Minibinder design against Sutterella Cas2

A tryptophan flanked by two phenylalanines marks one strand of the target, the CRISPR-associated endonuclease Cas2 from Sutterella. The binder was a helical miniprotein of 85 residues. All structures and binding effects described here were predicted by computation, and none was measured.

Target sequence: MLIYAKYLVCYDVSSNSRRKKFSDALKDLGLVSMQGSVFYGDLKPAEVRALARKTAELLDPKEDKCFWFPCRLEVKDIQKCIGYDDWSFAEVDGHGTL

Starting binder: NEAFEKYYKMSKEELLEEAKRRLKEIDPGDDEELRKMKEYLINEAKRIEEQLEKGSTFSSSILKLMLIGLMESVDILEDKVKEKQ

A model of the two together, with the target as the first chain:
Amino acid sequence: MLIYAKYLVCYDVSSNSRRKKFSDALKDLGLVSMQGSVFYGDLKPAEVRALARKTAELLDPKEDKCFWFPCRLEVKDIQKCIGYDDWSFAEVDGHGTL
Amino acid sequence: NEAFEKYYKMSKEELLEEAKRRLKEIDPGDDEELRKMKEYLINEAKRIEEQLEKGSTFSSSILKLMLIGLMESVDILEDKVKEKQ
Repeated sequence: MLIYAKYLVCYDVSSNSRRKKFSDALKDLGLVSMQGSVFYGDLKPAEVRALARKTAELLDPKEDKCFWFPCRLEVKDIQKCIGYDDWSFAEVDGHGTL
Repeated sequence: NEAFEKYYKMSKEELLEEAKRRLKEIDPGDDEELRKMKEYLINEAKRIEEQLEKGSTFSSSILKLMLIGLMESVDILEDKVKEKQ
């Protein structure tokens, strides 16, 4: 059985080119932007490993920062924050196909 | 989400200090994966602390969510350590 967990991925990338490539990689993993340097979504263990590989591949360890951590935040929790009441995300939990 | 409601009522500074306190108390024993997770979360707490002290490009709302996420990661680590005991 595949086990998803919610993740927040936060980064600070100084190069416009590297930032674009990295954000596209995060979108390819199914993550959704909350703000220009913060992504949220469901990741399987293999996808977390892919995220780590993409950070090593695309980011400059001397100039760029990226970190992520698992969380239990739900879309409805995020929507309670100022500026996010219209923000939406389709969760992947066996009901994501609707 | 009962945990979110509780944490959302706390200030960013309170969340950070509580996360740091609970991380000190967590004893993963000899489990290498849990030890690595603890180390990782301690380092993330330091990075967030630096953002709060020196200024940040993240909005206040995002910093709050980051700290709530940190607290929930600490909750997950605590649960995993209890499962090993």

Each mutant was made from the baseline, meaning the best design up to that point, and compared with it. The first baseline was the starting binder, which had no reliable modelled position on the target.

1. S59N, in the loop before the binder's fourth helix, scored below the baseline. Asparagine replaced a small hydroxyl with a longer amide, but neither design could be placed with confidence, so no contact explained the drop.

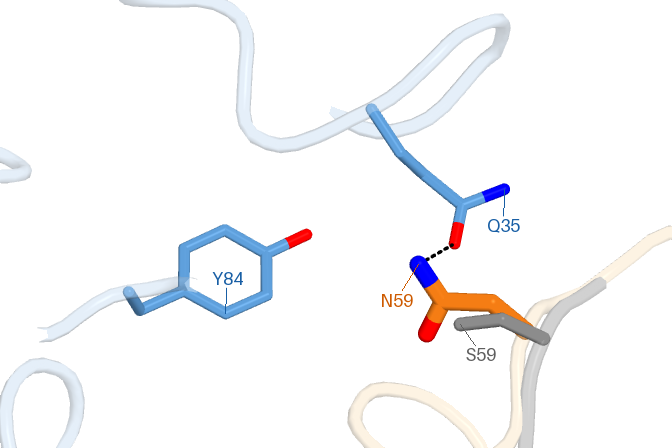
Binder substitution S59N near target Q35 and Y84, with the old side chain gray, the new one orange and the target's residues blue. Each close-up shows one of several predicted models, with close polar atoms joined by dashes; a bond that most other predictions lack is treated as absent in the text.

2. With M66Q, in the fourth helix, the modelled interface deteriorated. Glutamine has roughly the length of methionine but a polar tip, which is costly to bury. Whether that mattered was unclear, since the binding mode remained unresolved.

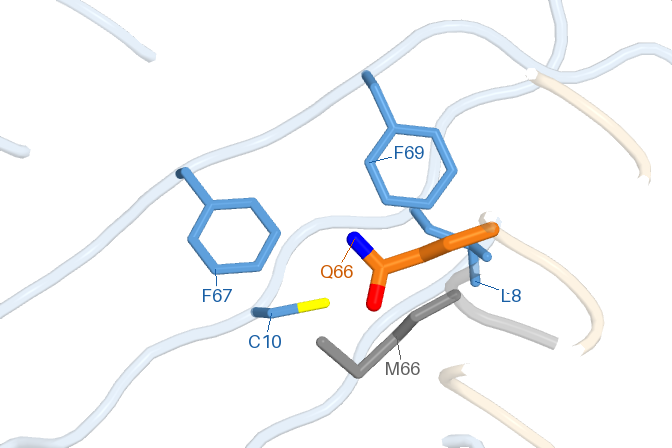
Binder substitution M66Q with target L8, C10, F67 and F69.

3. The loop substitution F58Y scored about level with the baseline. The phenylalanine had no dependable contacts to compare, whereas the tyrosine lay against target C10 and V38 and made a hydrogen bond to the backbone of target Y11. These contacts brought no clear gain, and the substitution was not kept.

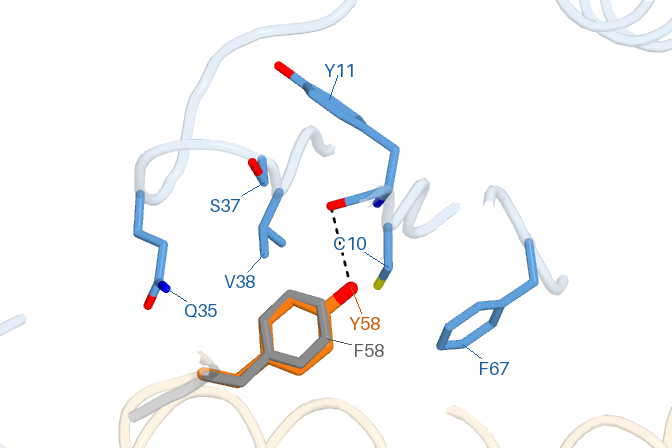
Binder substitution F58Y with target C10, Y11, Q35, S37, V38 and F67.

4. M66Y was expected to reduce affinity. A rigid aromatic ring thus did no better than the baseline at a position where an amide had also lost. Both results could reflect a preference for flexible, nonpolar methionine, but there was no trustworthy pose to support that inference.

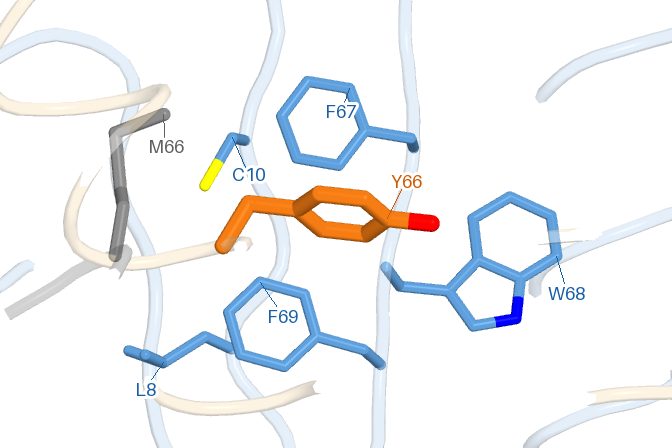
Binder substitution M66Y with target L8, C10, F67, W68 and F69.

5. The mutant combining F4K and E5Q in the first helix with S73V in the fourth scored below the baseline. It traded a ring for a positive charge, neutralized an acid and replaced a hydroxyl with a branched nonpolar group. Its placement was uncertain, and the loss could not be traced to any one substitution.

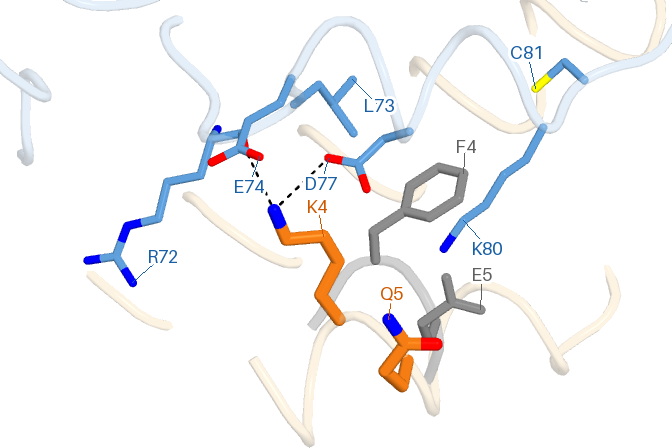
Binder substitutions F4K and E5Q with target R72, L73, E74, D77, K80 and C81.

6. When R47Y in the third helix was joined by S61G and I62V in the fourth, the modelled interface deteriorated. The substitutions removed a positive charge, introduced a glycine that could loosen the helix, and shortened a hydrophobic side chain. No reliable contacts were available to separate these effects.

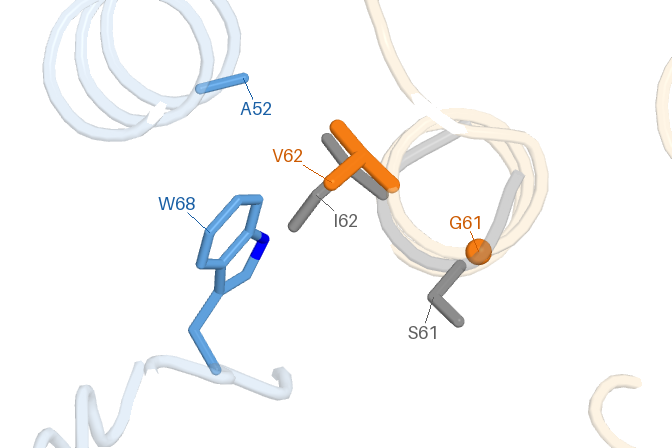
Binder substitutions I62V and S61G with target A52 and W68, the old binder superposed on the new pose.

7. Y40E, in the third helix, was expected to lower affinity. A broad aromatic surface gave way to a carboxylate, which generally prefers water or a charged partner. With neither design firmly docked, the cause stayed open.

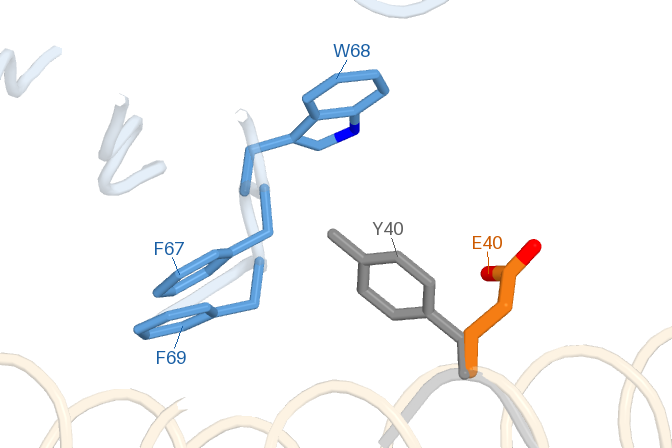
Binder substitution Y40E with target F67, W68 and F69.

8. E44D and R47K in the third helix, together with I76V in the fourth, left the predicted affinity essentially unchanged. Each preserved the charge or hydrophobic character of the original residue. The binder still lacked a convincing position, and the substitutions were dropped.

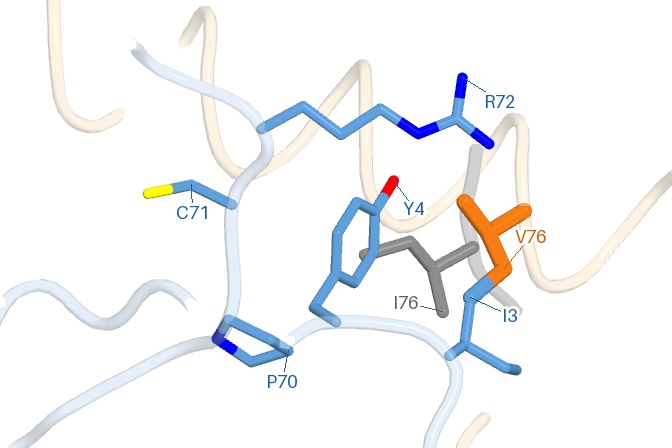
Binder substitution I76V with target I3, Y4, P70, C71 and R72.

9. D79Y, late in the fourth helix, scored below the baseline. It exchanged a short acid for a large neutral ring, removing the chance of a salt bridge there, although the uncertain models could not show that one had been lost.

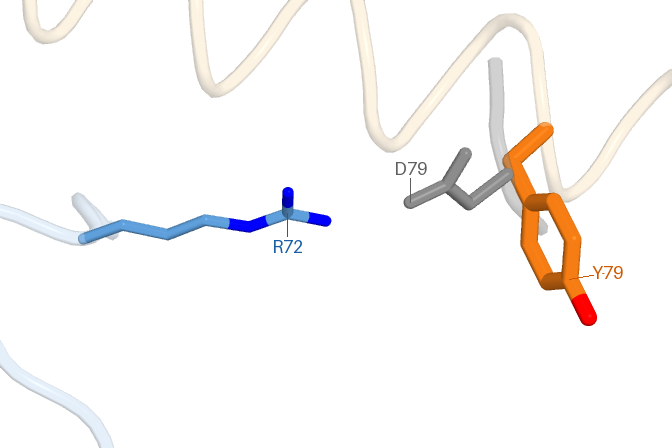
Binder substitution D79Y with target R72.

10. Y8A, Y40I and M66N, in the first, third and fourth helices respectively, made the modelled interface deteriorate. Two aromatic rings were removed and the methionine again became polar. The result agreed with the earlier losses at binder position 66, but neither isolated that position nor yielded interpretable contacts.

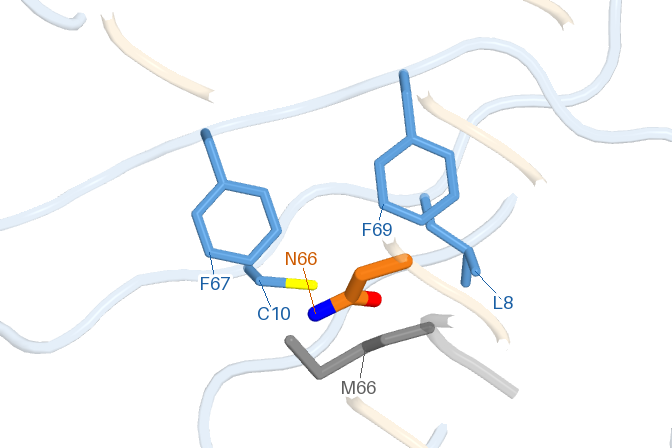
Binder substitution M66N with target L8, C10, F67 and F69.

11. F58H scored much the same as the baseline. Histidine retained a flat ring in the loop, though a smaller and more polar one, and unlike tyrosine it gave no dependable contacts. The starting binder remained the baseline.

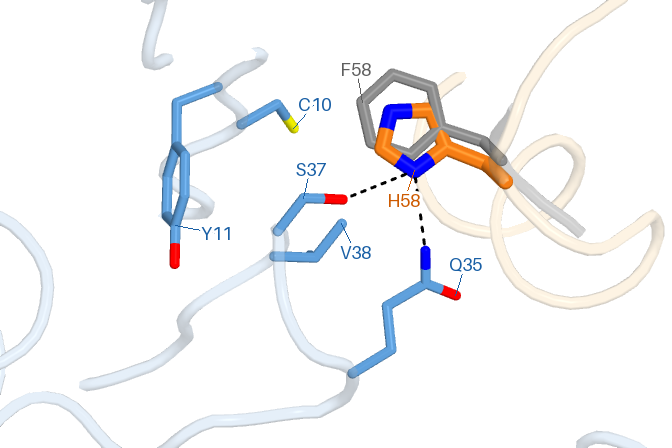
Binder substitution F58H with target C10, Y11, Q35, S37 and V38.

12. With Y40F and Q51E in the third helix and K80M in the fourth, the modelled interface improved. The previously unplaced binder now had a defined pose. Its F40 rested against target W68, and its E51 formed a salt bridge with target K65, while binder M80 made no consistent contact with the target. Phenylalanine offered the tryptophan a wholly nonpolar ring, and glutamate offered the lysine a charge that glutamine lacked. Either could have helped, but no substitution was tested alone, and all three passed into the new baseline.

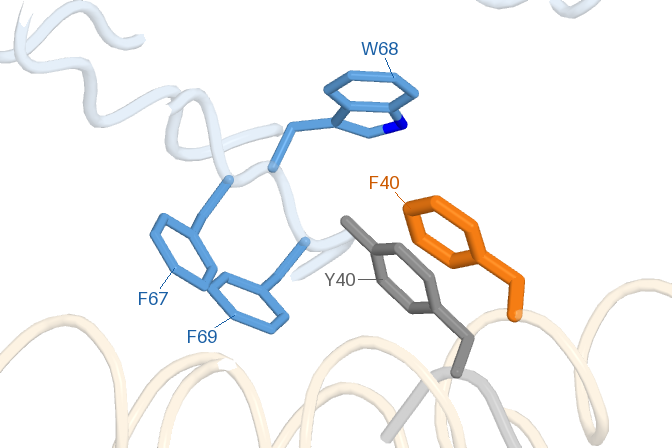
Binder substitution Y40F with target F67, W68 and F69.

13. The mutant carrying F4M, F40I and I48E scored far below the new baseline. Binder F4 had lain against target L73, D77 and K80, and in the third helix binder F40 and I48 had covered the target's aromatic run, the former at W68 and the latter at F67 and F69. The mutant no longer docked reliably. Removing two rings while putting a charge beside the target's phenylalanines plausibly undermined the hydrophobic contact, though the share of each substitution was unknown.

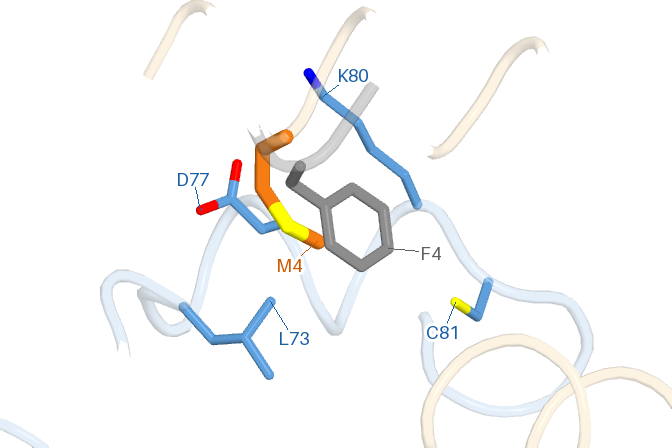
Binder substitution F4M with target L73, D77, K80 and C81.

14. F4M, F40L and S73L together were expected to reduce affinity sharply. The same two binder rings became aliphatic side chains, and the defined pose again disappeared. Binder S73 had sat against target P70 and hydrogen-bonded to its backbone, which a leucine side chain cannot do and may have been too bulky to allow. The outcome suggested that hydrophobicity alone was insufficient at one or more of these positions.

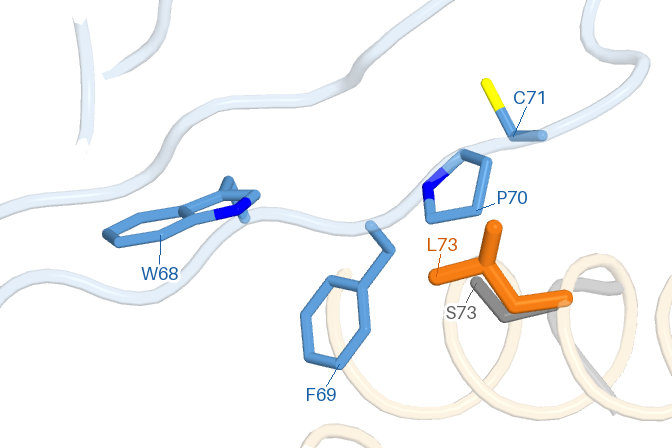
Binder substitution S73L with target W68, F69, P70 and C71, the mutant superposed on the baseline's pose.

15. On introducing E5R and Y8R in the first helix and E72R in the fourth, the modelled interface deteriorated severely. Binder E5 had formed a salt bridge with target K80, and binder Y8 had just grazed target K80, C81 and I82. Binder E72 had lain along target C71 and R72, hydrogen-bonding to the backbone of target R72 and L73. No stable placement survived, perhaps because the arginines brought positive charge toward an already positive lysine and arginine.

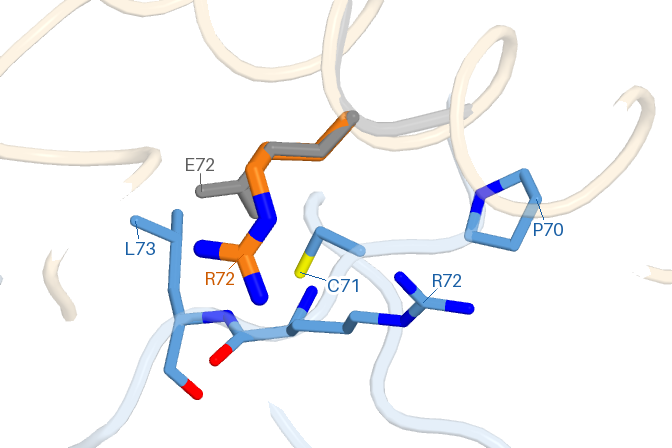
Binder substitution E72R with target P70, C71, R72 and L73, the mutant superposed on the baseline's pose.

16. F4Y and E5K, combined with T57V in the loop, scored far below the baseline. They added a hydroxyl to the ring beside target L73, reversed the charge that had paired with target K80, and removed a hydroxyl from a residue in slight contact with target D12. The pose became indeterminate. Repulsion between the lysines was a reasonable suspect, but the other substitutions could also have contributed.

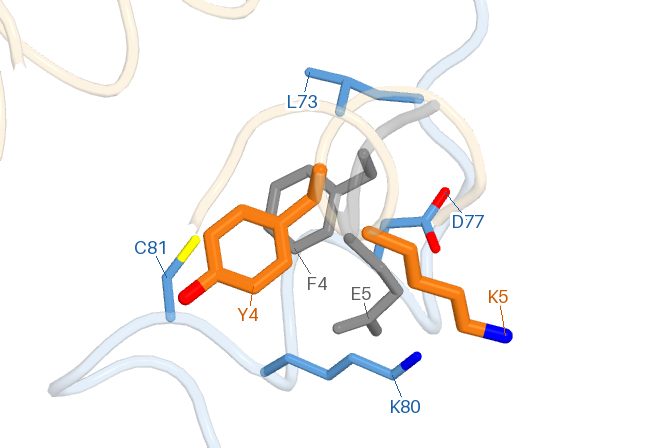
Binder substitutions F4Y and E5K with target L73, D77, K80 and C81, the mutant superposed on the baseline's pose.

17. A large fall in affinity was predicted for E5N, F58Q and E72W together. Binder F58 had nestled against target C10, Y11 and F67, and glutamine offered no ring in its place. Asparagine could not keep the salt bridge to target K80, and tryptophan lacked the carboxylate suited to the backbone at target R72 and L73. The mutant could not be placed confidently even without added positive charge, suggesting that the original side chains had been useful in their own right.

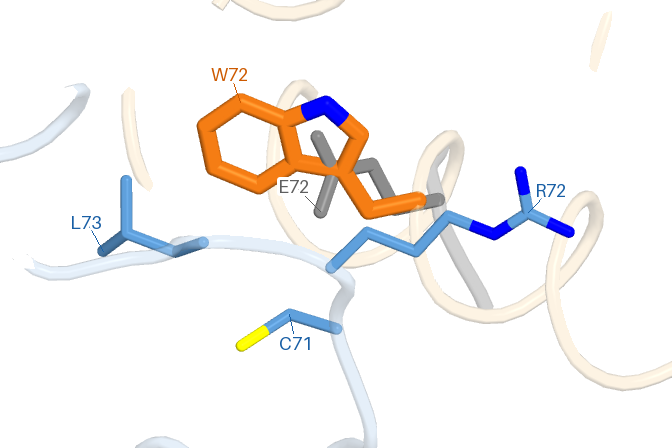
Binder substitution E72W with target C71, R72 and L73.

18. M37F, in the third helix, scored far above the baseline. The methionine had only brushed target P70, whereas the phenylalanine settled against both target M1 and P70. Its broad, rigid face probably suited the proline ring and the nonpolar methionine better. Contacts also shifted elsewhere: binder Y8 closed onto target K80 and C81, and binder L65 reached target L8. Meanwhile binder I62 lost contact with target Q35, and binder E72 lost its hydrogen bond to the backbone of target L73. One substitution thus appeared to have reseated the wider interface, and the mutant became the baseline.

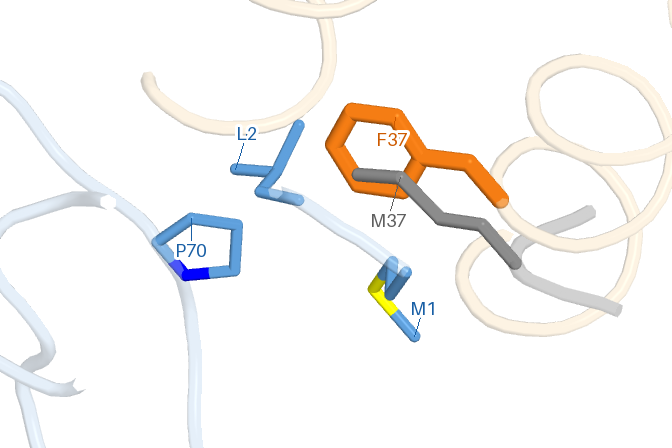
Binder substitution M37F with target M1, L2 and P70.

19. E33V, earlier in the third helix, caused the modelled interface to deteriorate greatly. The glutamate had made only marginal contact with target M1. In the mutant the binder adopted a different pose, with the valine just skimming target R53, A56 and E57. So slight an original contact did not explain the loss. Valine's poorer fit to a helix or the missing charge may have favored the other arrangement, and the substitution was discarded.

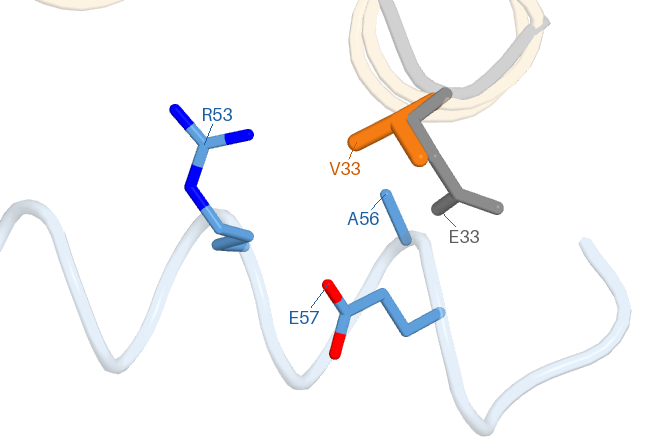
Binder substitution E33V with target R53, A56 and E57, the old binder superposed on the new pose.

The best design overall was mutant 18, which carried M37F, Y40F, Q51E and K80M. It scored far above the starting binder and had a confidently predicted interface.

Final binder: NEAFEKYYKMSKEELLEEAKRRLKEIDPGDDEELRKFKEFLINEAKRIEEELEKGSTFSSSILKLMLIGLMESVDILEDMVKEKQ

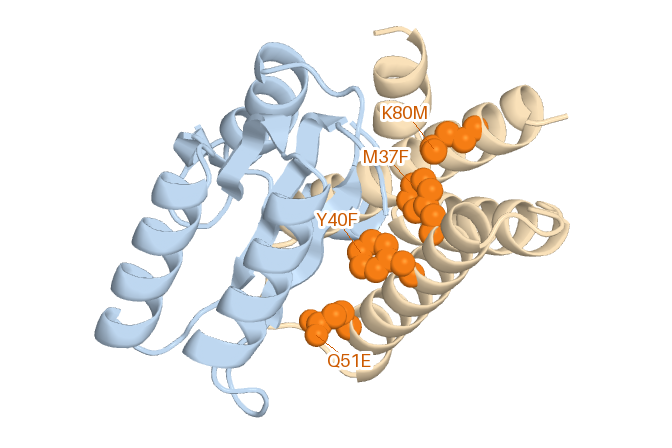
The whole final complex, with the target pale blue, the binder pale orange and the side chains that differ from the start as orange spheres.

The predictions favored a binder that covered the target's F67, W68, F69 and P70 with nonpolar side chains. The best-supported choice was phenylalanine at binder position 37, against target M1 and P70. Binder F40 lay against target M1 and W68, and binder I48, M66 and L70 converged on target F69. Methionine at 66 outscored glutamine and tyrosine, although only in the poorly placed starting design. Binder F58, I62 and L65 extended the cover toward target L8, C10, Y11 and V38, while binder F4 and Y8 lay against the target helix bearing K80 and C81.

Around this core, the models favored acids facing the target's basic residues: binder E5 with target K80, binder E51 with target K65, and binder D79 with target R72. Small hydroxyl residues supplied hydrogen bonds, from binder T57 to target D12, binder S61 to target D85, and binder S73 to the backbone of target P70. Binder R47 and E72 bonded to the backbone of target C66 and R72 respectively. Most of these preferences rested on the final pose and on combined substitutions, so their individual worth remained uncertain.

The predictions disfavored combinations that removed the rings at binder positions 4 and 40, put charge against the aromatic run, or replaced the acids at binder positions 5 and 72. They also favored keeping binder E33 over valine, despite how little that glutamate touched the target.